The starting design was a nanobody modelled against a helix-turn-helix (HTH) domain-containing protein from Bacillales.

Target: MNTRQKDILNLLLSEPDDYLVVQDFADRVKCSEKTIRNDLKTIEDYLNQHSHAQLIRKPGLGVYLNIEDHERARLSRQLYTEHHAAKR

Starting nanobody: DVQLVESGGGLVNPGGSLRLSCAASGRTFSKSAMGWFRQAPGKEREFVVAINKFGVAADAVSLEGRFTISRDNAKNTVYLQINSLRPEDTAVYYCASRRYFLYSTLEDDDEYDYWGQGTLVTVSS

The two are predicted to dock like this:
């Protein structure tokens, strides 16, 4: 995953109890809604490979990450390890 | 609204260590990412280290791991442990908070919503 995709996943990991509409992501990472929708597909593949988390999409509500609290912290650490390896 | 108050600054000898504290007000501390910046005389403010709500930290590579951030959500406090102090570490150290821990903007001071007044660290020669 690239830096933008990691940032989108960090937004999902930070909001445990609520749906985020695609525009919430677009505003915060400063890209188009189309880019967010494409990135969410890549993020869903990542989640399937690395966790039991489910990315739930509901028309009219947005996107929600169904994930256990201990997995939130674990994935956050895993994202850092991947990001830090890219720096050095 | 969040208020941040740094403490623990002072005069230290080269090679010494210092622990800075940042006390935060409000219940949103546990949901926020926290960072430390510093500004040396005549220089721009620079990123030192940040920590997300889960305790995952990211530091500036140029600081060679001498700066360790930690947080205590029960006390609404963030700490900065500074080891192997050098004269170039002399600066005003600022605590800051932001809602989200985003790698793309983590080092950008304009992405932080609330700032402390700073605490001065002076490393003698």
């Amino acid at each position: 995953m690239n830096t933008r995709q990691k940032d989108i996943l960090n937004l999902l990991l930070s909001e445990p109890d609520d749906y985020l509409v695609v525009q919430d992501f677009a505003d915060r990472v400063k890209c188009s809604e189309k880019t967010i929708r494409n990135d969410l597909k890549t993020i869903e593949d990542y989640l399937n490979q690395h966790s039991h988390a489910q990315l739930i999409r509901k028309p009219g509500l947005g996107v929600y990450l169904n994930i256990e609290d201990h997995e939130r912290a674990r994935l956050s650490r895993q994202l850092y390890t991947e990001h830090h390896a890219a720096k050095r | 609204d969040v208020q941040l108050v740094e403490s623990g600054g002072g005069l230290v000898n080269p090679g010494g260590s210092l622990r800075l504290s940042c006390a935060a007000s409000g219940r949103t501390f546990s949901k926020s990412a926290m960072g430390w910046f510093r500004q040396a005389p005549g220089k721009e403010r620079e990123f030192v280290v940040a920590i997300n709500k889960f305790g995952v930290a990211a530091d500036a590579v140029s600081l060679e791991g001498r700066f360790t951030i930690s947080r205590d959500n029960a006390k609404n406090t963030v700490y900065l442990q500074i080891n192997s102090l050098r004269p170039e570490d002399t600066a005003v150290y600022y605590c800051a908070s932001r809602r989200y821990f985003l790698y793309s903007t983590l080092e950008d001071d304009d992405e932080y919503d609330y700032w402390g007044q700073g605490t001065l660290v002076t490393v003698s020669s």

Residues are numbered sequentially along each chain, not by an antibody scheme. All structures and outcomes here are predictions, untested by experiment.

The nanobody sat on a mostly helical surface. In CDR2, Phe54 lay against target Leu13, Arg72, Ala73 and Ser76, while Val56 and Ala58 touched target Tyr80. In CDR3, Arg99 and Tyr100 engaged target Glu15, Leu102 covered target Asp7 and Leu11, and Tyr103 rested on target Tyr80 and His83. Each design was built from and compared with the best so far, called the reference.

## Design 1: positions 54 and 104

Changing Phe54 to Gln and Ser104 to Tyr made the nanobody underperform badly in silico. No reliable pose emerged. Gln lacks the ring that filled the patch beside target Leu13, and Tyr is much bulkier than the Ser that hydrogen-bonded to target Asp7. Either could have been responsible.

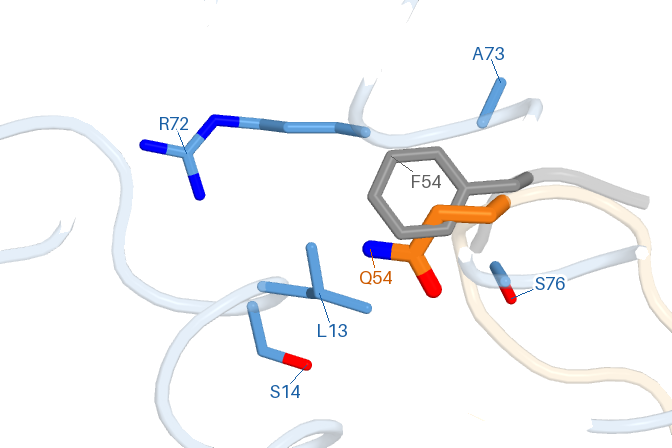
Phe54 to Gln, overlaid on the reference pose near target Leu13, Arg72 and Ser76, with the old side chain gray, the new one orange and target residues blue. These views use one predicted model apiece and draw its polar contacts as dashes; the text goes by what most predictions agree on, which may be fewer bonds.

## Design 2: position 102

Leu102 to Val was expected to reduce affinity sharply. Leu had packed against target Asp7 and Leu11, whereas the Val design could not be placed with confidence. Both are hydrophobic, so Val's shorter reach or branching near the backbone may have mattered.

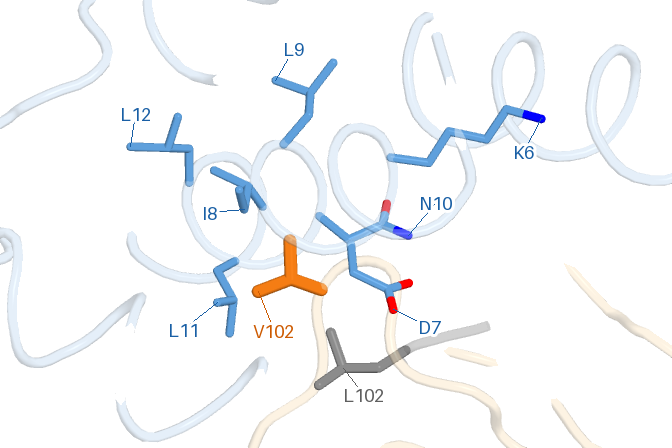
Leu102 to Val, overlaid on the reference pose near target Asp7 and Leu11.

## Design 3: positions 54, 56 and 99

With Phe54 to Ile, Val56 to Lys and Arg99 to Asn, the design fell far short of the reference in silico. Its pose was uncertain. The changes removed an aromatic ring, put a positive charge where Val had touched target Arg77 and Tyr80, and removed the charge paired with target Glu15. Their effects could not be separated.

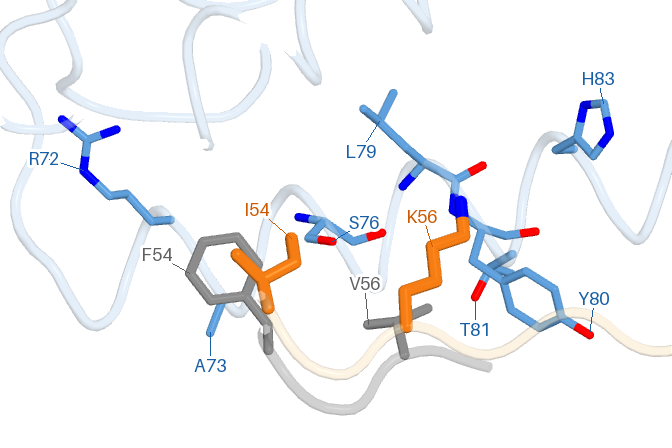
Phe54 to Ile and Val56 to Lys, overlaid on the reference pose near target Arg72, Ser76 and Tyr80.

## Design 4: positions 101 and 102

Phe101 to Met and Leu102 to Arg together were expected to reduce affinity greatly. No dependable complex was predicted. Phe101 had bonded to target Asn10 through its backbone, which Met could also do. Arg may have suited the hydrophobic target Leu11 poorly, though it was not tested alone.

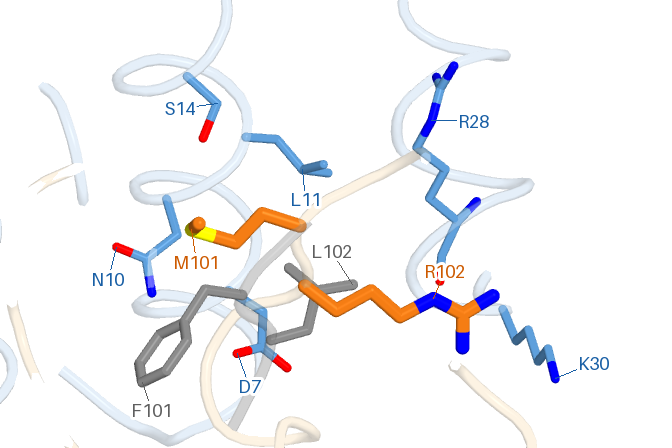
Phe101 to Met and Leu102 to Arg, overlaid on the reference pose near target Asp7, Asn10 and Leu11.

## Design 5: positions 54 and 103

Changing Phe54 to Tyr and Tyr103 to Phe gave a design that outperformed the reference in silico. Tyr54 gained a hydrogen bond to the backbone of target Leu13, though its packing narrowed to Arg72 and Ala73. Phe103 lost Tyr's hydrogen bond to the backbone of target Tyr80 but added packing on target Lys6 and Leu79, perhaps fitting those nonpolar surfaces better without a hydroxyl. Both changes were carried forward.

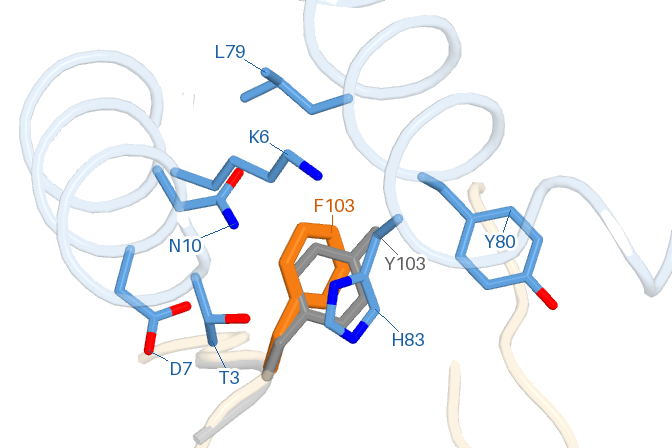
Tyr103 to Phe among target Lys6, Leu79, Tyr80 and His83.

## Design 6: position 100

A large drop in affinity was expected from Tyr100 to Arg. Tyr had packed on target Leu11, Ser14, Glu15 and Arg28 and hydrogen-bonded to Glu15. With Arg, no convincing pose remained. Although Arg might pair with Glu15, it probably replaced the ring poorly and may have been repelled by target Arg28.

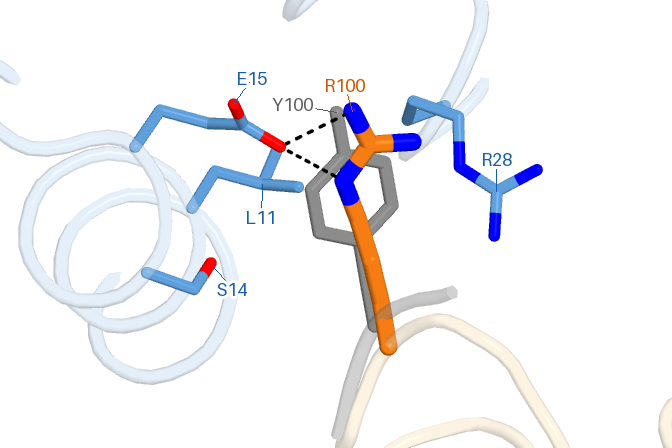
Tyr100 to Arg near target Leu11, Glu15 and Arg28.

## Design 7: position 101

Phe101 to Trp was expected to enhance affinity. Where Phe had offered a backbone hydrogen bond to target Asn10, Trp packed on Asn10 and made a backbone bond to target Ser14. Tyr54 gained packing on target Leu13 and Phe103 on Asn10, while Tyr100 lost its packing on target Ser14 and Leu102 on target Leu11. The larger ring may have reseated the loops. Trp101 joined the reference.

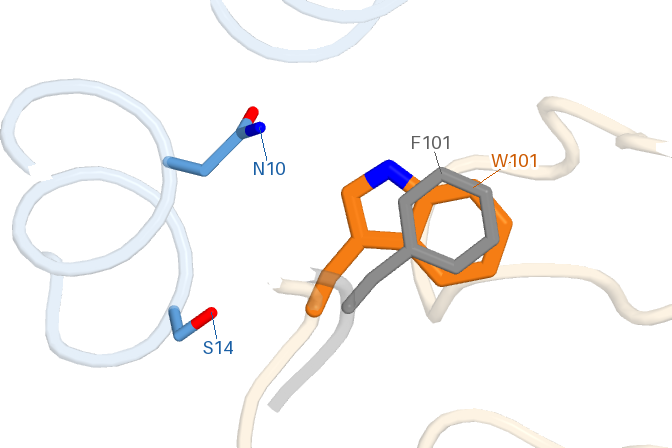
Phe101 to Trp beside target Asn10 and Ser14.

## Design 8: positions 52, 54 and 103

The combination of Asn52 to Gln, Tyr54 to His and Phe103 to Leu underperformed severely in silico. Gln52 only grazed the target, losing Asn's hydrogen bond to Ser76. His54 shifted toward target Pro16, giving up packing on Leu13, Ala73 and Ser76, and Leu103 no longer reached target Lys6. New contacts with target Tyr80, His83 and His84 apparently did not compensate.

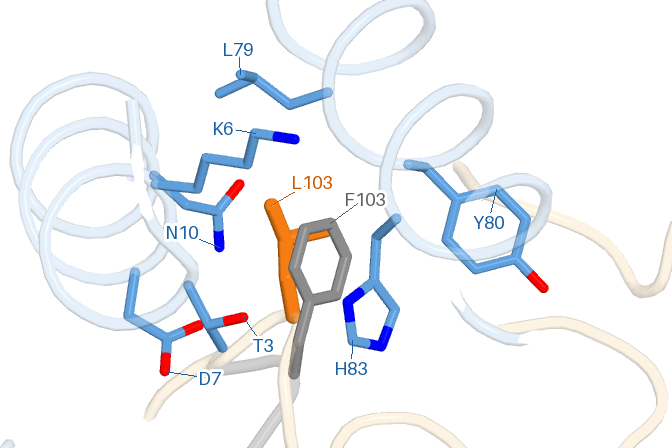
Phe103 to Leu among target Lys6, Asn10, Tyr80 and His83.

## Design 9: positions 58, 99 and 103

Ala58 to Tyr, Arg99 to Ser and Phe103 to Val were jointly expected to reduce affinity steeply. The pose became unreliable. Tyr added bulk beside target Tyr80, Ser could not form the salt bridge to target Glu15, and Val offered far less surface than Phe. Any of these could have contributed.

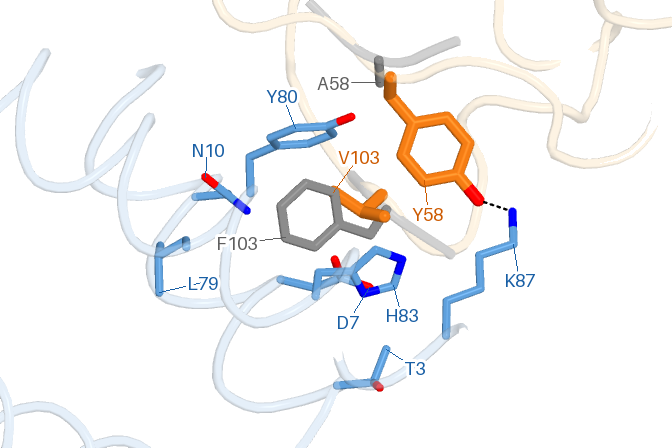
Ala58 to Tyr and Phe103 to Val near target Leu79, Tyr80 and His83.

## Design 10: positions 53, 54 and 112

With Lys53 to Glu, Tyr54 back to Phe and Tyr112 to Trp, the nanobody outperformed the reference in silico. Glu53 hydrogen-bonded to target Ser14, whose backbone Lys had engaged. Phe54 kept Tyr's packing without its hydrogen bond, and neither residue at 112 made steady contact.

Elsewhere, Lys31 gained a salt bridge to target Asp17, and Arg99 and Tyr100 gained contacts with Ser14. Tyr100 lost packing on target Glu15, and Trp101 lost its packing on target Asn10 and its bond to Ser14. No single change could be credited, and all three were kept.

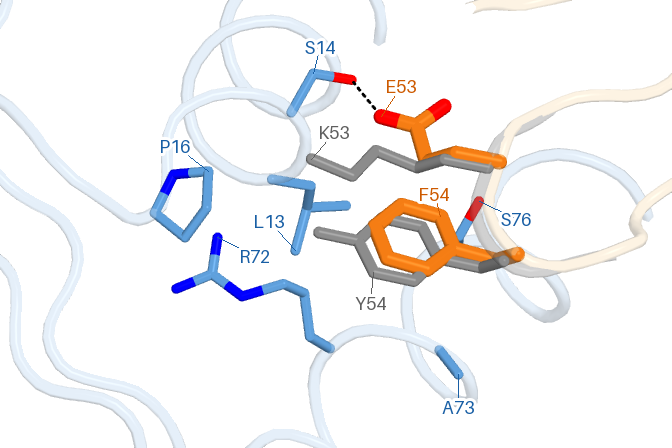
Lys53 to Glu and Tyr54 to Phe near target Leu13, Ser14 and Arg72.

## Design 11: position 58

Ala58 to Phe underperformed by a wide margin in silico. Ala had touched only target Tyr80, while Phe also reached His83 and Lys87, but the Lys31 salt bridge to target Asp17 disappeared. The extra bulk may have tilted the nanobody, so broader local contact did not mean a better fit.

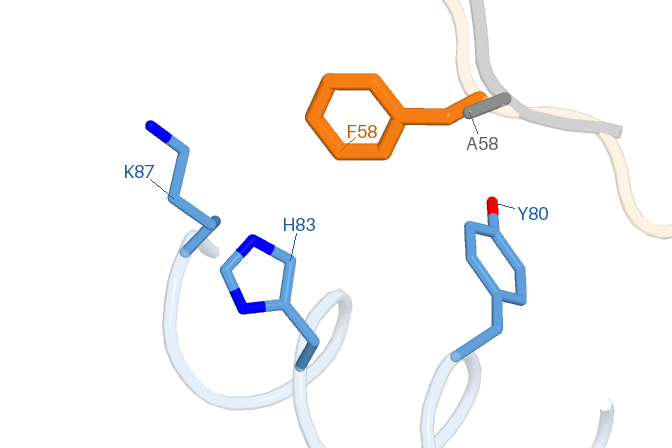
Ala58 to Phe beside target Tyr80, His83 and Lys87.

## Design 12: position 102

Leu102 to Tyr was expected to reduce affinity. Tyr kept contact with target Asp7 but not Leu11, and the Lys31 salt bridge was lost, although Tyr100 and Trp101 gained contacts. A flat ring seemed to fit this spot less well than Leu.

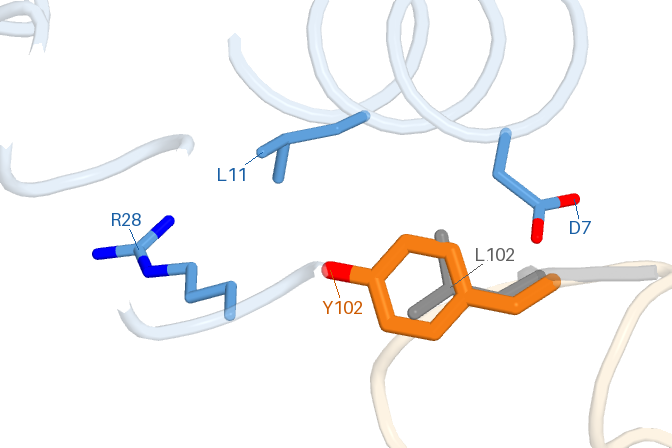
Leu102 to Tyr near target Asp7, Leu11 and Arg28.

## Design 13: positions 99 and 103

Arg99 to Lys with Phe103 to Tyr underperformed in silico. Lys kept the salt bridge to target Glu15 but lost Arg's hydrogen bond to the backbone of target Ser14. Tyr103 gave up packing on target Lys6 and Leu79, mirroring design 5. Binder Lys31, Glu53 and Phe54 also lost contacts, suggesting that these conservative changes had loosened the wider interface.

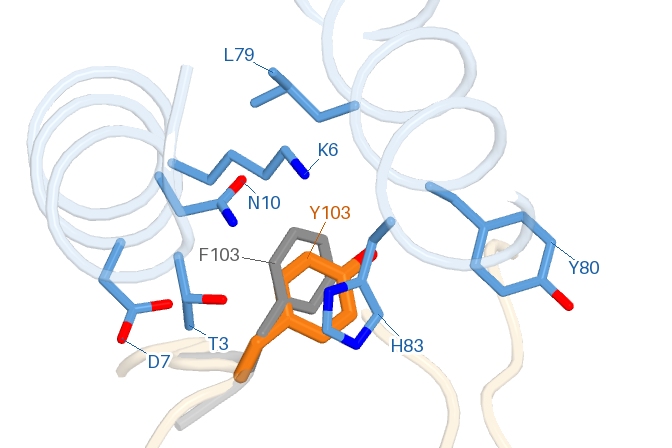
Phe103 to Tyr among target Lys6, Leu79, Tyr80 and His83.

## Design 14: position 57

Ala57 to His left the expected affinity essentially unchanged. Both residues merely brushed target Tyr80, so there was probably little to gain or lose. The reference kept Ala.

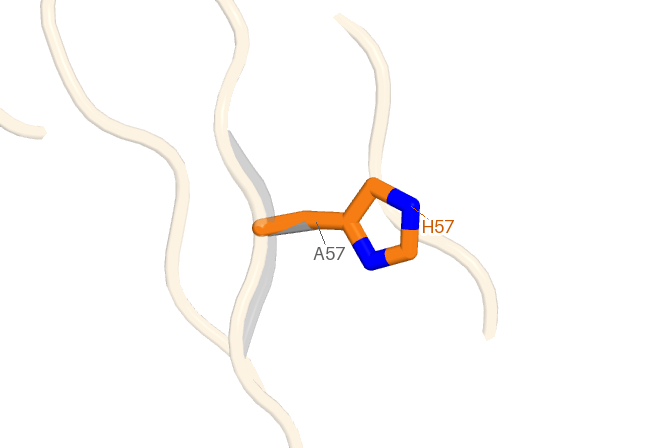
Ala57 to His, with no target residue close enough to be drawn.

## Design 15: position 31

Lys31 to Arg, in CDR1, roughly matched the reference in silico. Both formed a salt bridge with target Asp17, suggesting that either positive side chain would serve. Lys was retained.

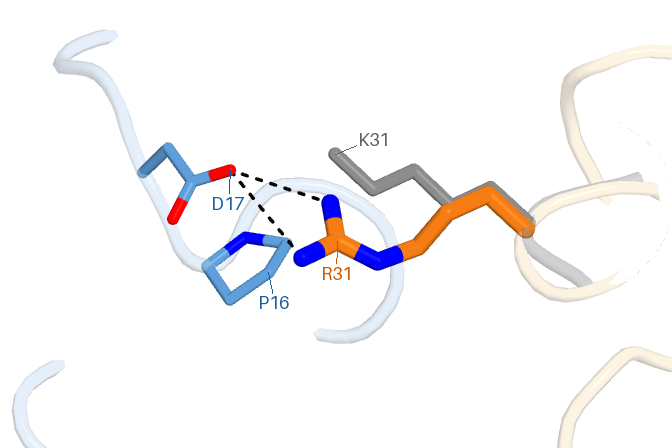
Lys31 to Arg beside target Pro16 and Asp17.

## Design 16: position 102

For Leu102 to Pro, affinity was expected to fall sharply. Pro touched target Asp7 but not Leu11. The Lys31 salt bridge also vanished, as did the contacts of Arg99 and Tyr100 with target Ser14. Pro's short, rigid ring may have both underfilled the site and distorted CDR3.

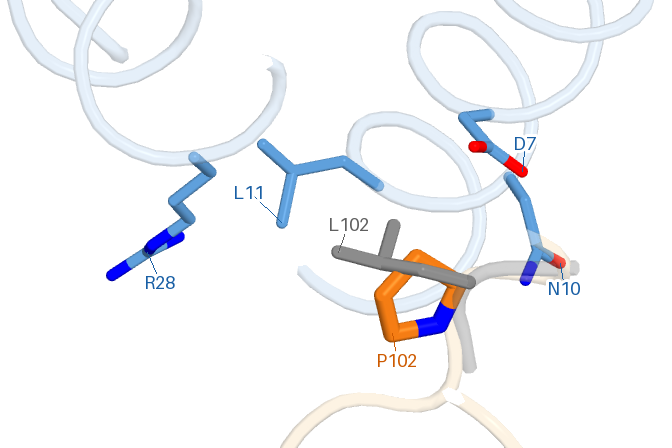
Leu102 to Pro near target Asp7, Asn10 and Leu11.

## What the predictions favor

Design 10 was the best overall. It far outperformed the starting nanobody in silico and had a confidently predicted interface. Its net changes were Lys53 to Glu, Phe101 to Trp, Tyr103 to Phe and Tyr112 to Trp.

Final nanobody: DVQLVESGGGLVNPGGSLRLSCAASGRTFSKSAMGWFRQAPGKEREFVVAINEFGVAADAVSLEGRFTISRDNAKNTVYLQINSLRPEDTAVYYCASRRYWLFSTLEDDDEWDYWGQGTLVTVSS

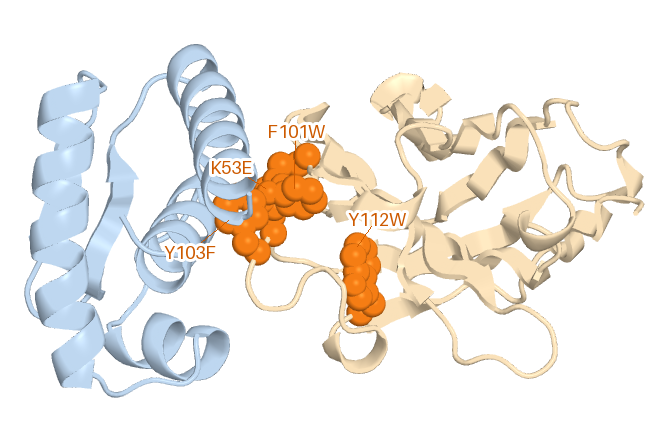
The final complex, with the target pale blue, the nanobody pale orange and side chains that differ from the start as orange spheres.

The predictions favored a CDR3 closely fitted to the target's first helix. Single changes supported Tyr100 against target Leu11 and Arg28, Trp over Phe at 101 beside target Asn10, and Leu102 over target Asp7 and Leu11. Designs with several changes gave less direct support to Arg99 pairing with target Glu15, Phe103 reaching target Lys6 and Leu79, and Ser104 bonding to Asp7.

In CDR2, the best designs had Phe or Tyr at 54 beside target Leu13 and Arg72, Asn52 bonding to target Ser76, and compact Val56 and Ala58 against target Tyr80. At the edges, the final model paired binder Lys31 with target Asp17 and binder Glu111 with target Lys30.

Position 57 tolerated His, and position 31 tolerated Arg. The predictions argued against Arg at 100, a bulky ring at 58, and replacing Leu102 with anything tried, whether shorter, aromatic or rigid.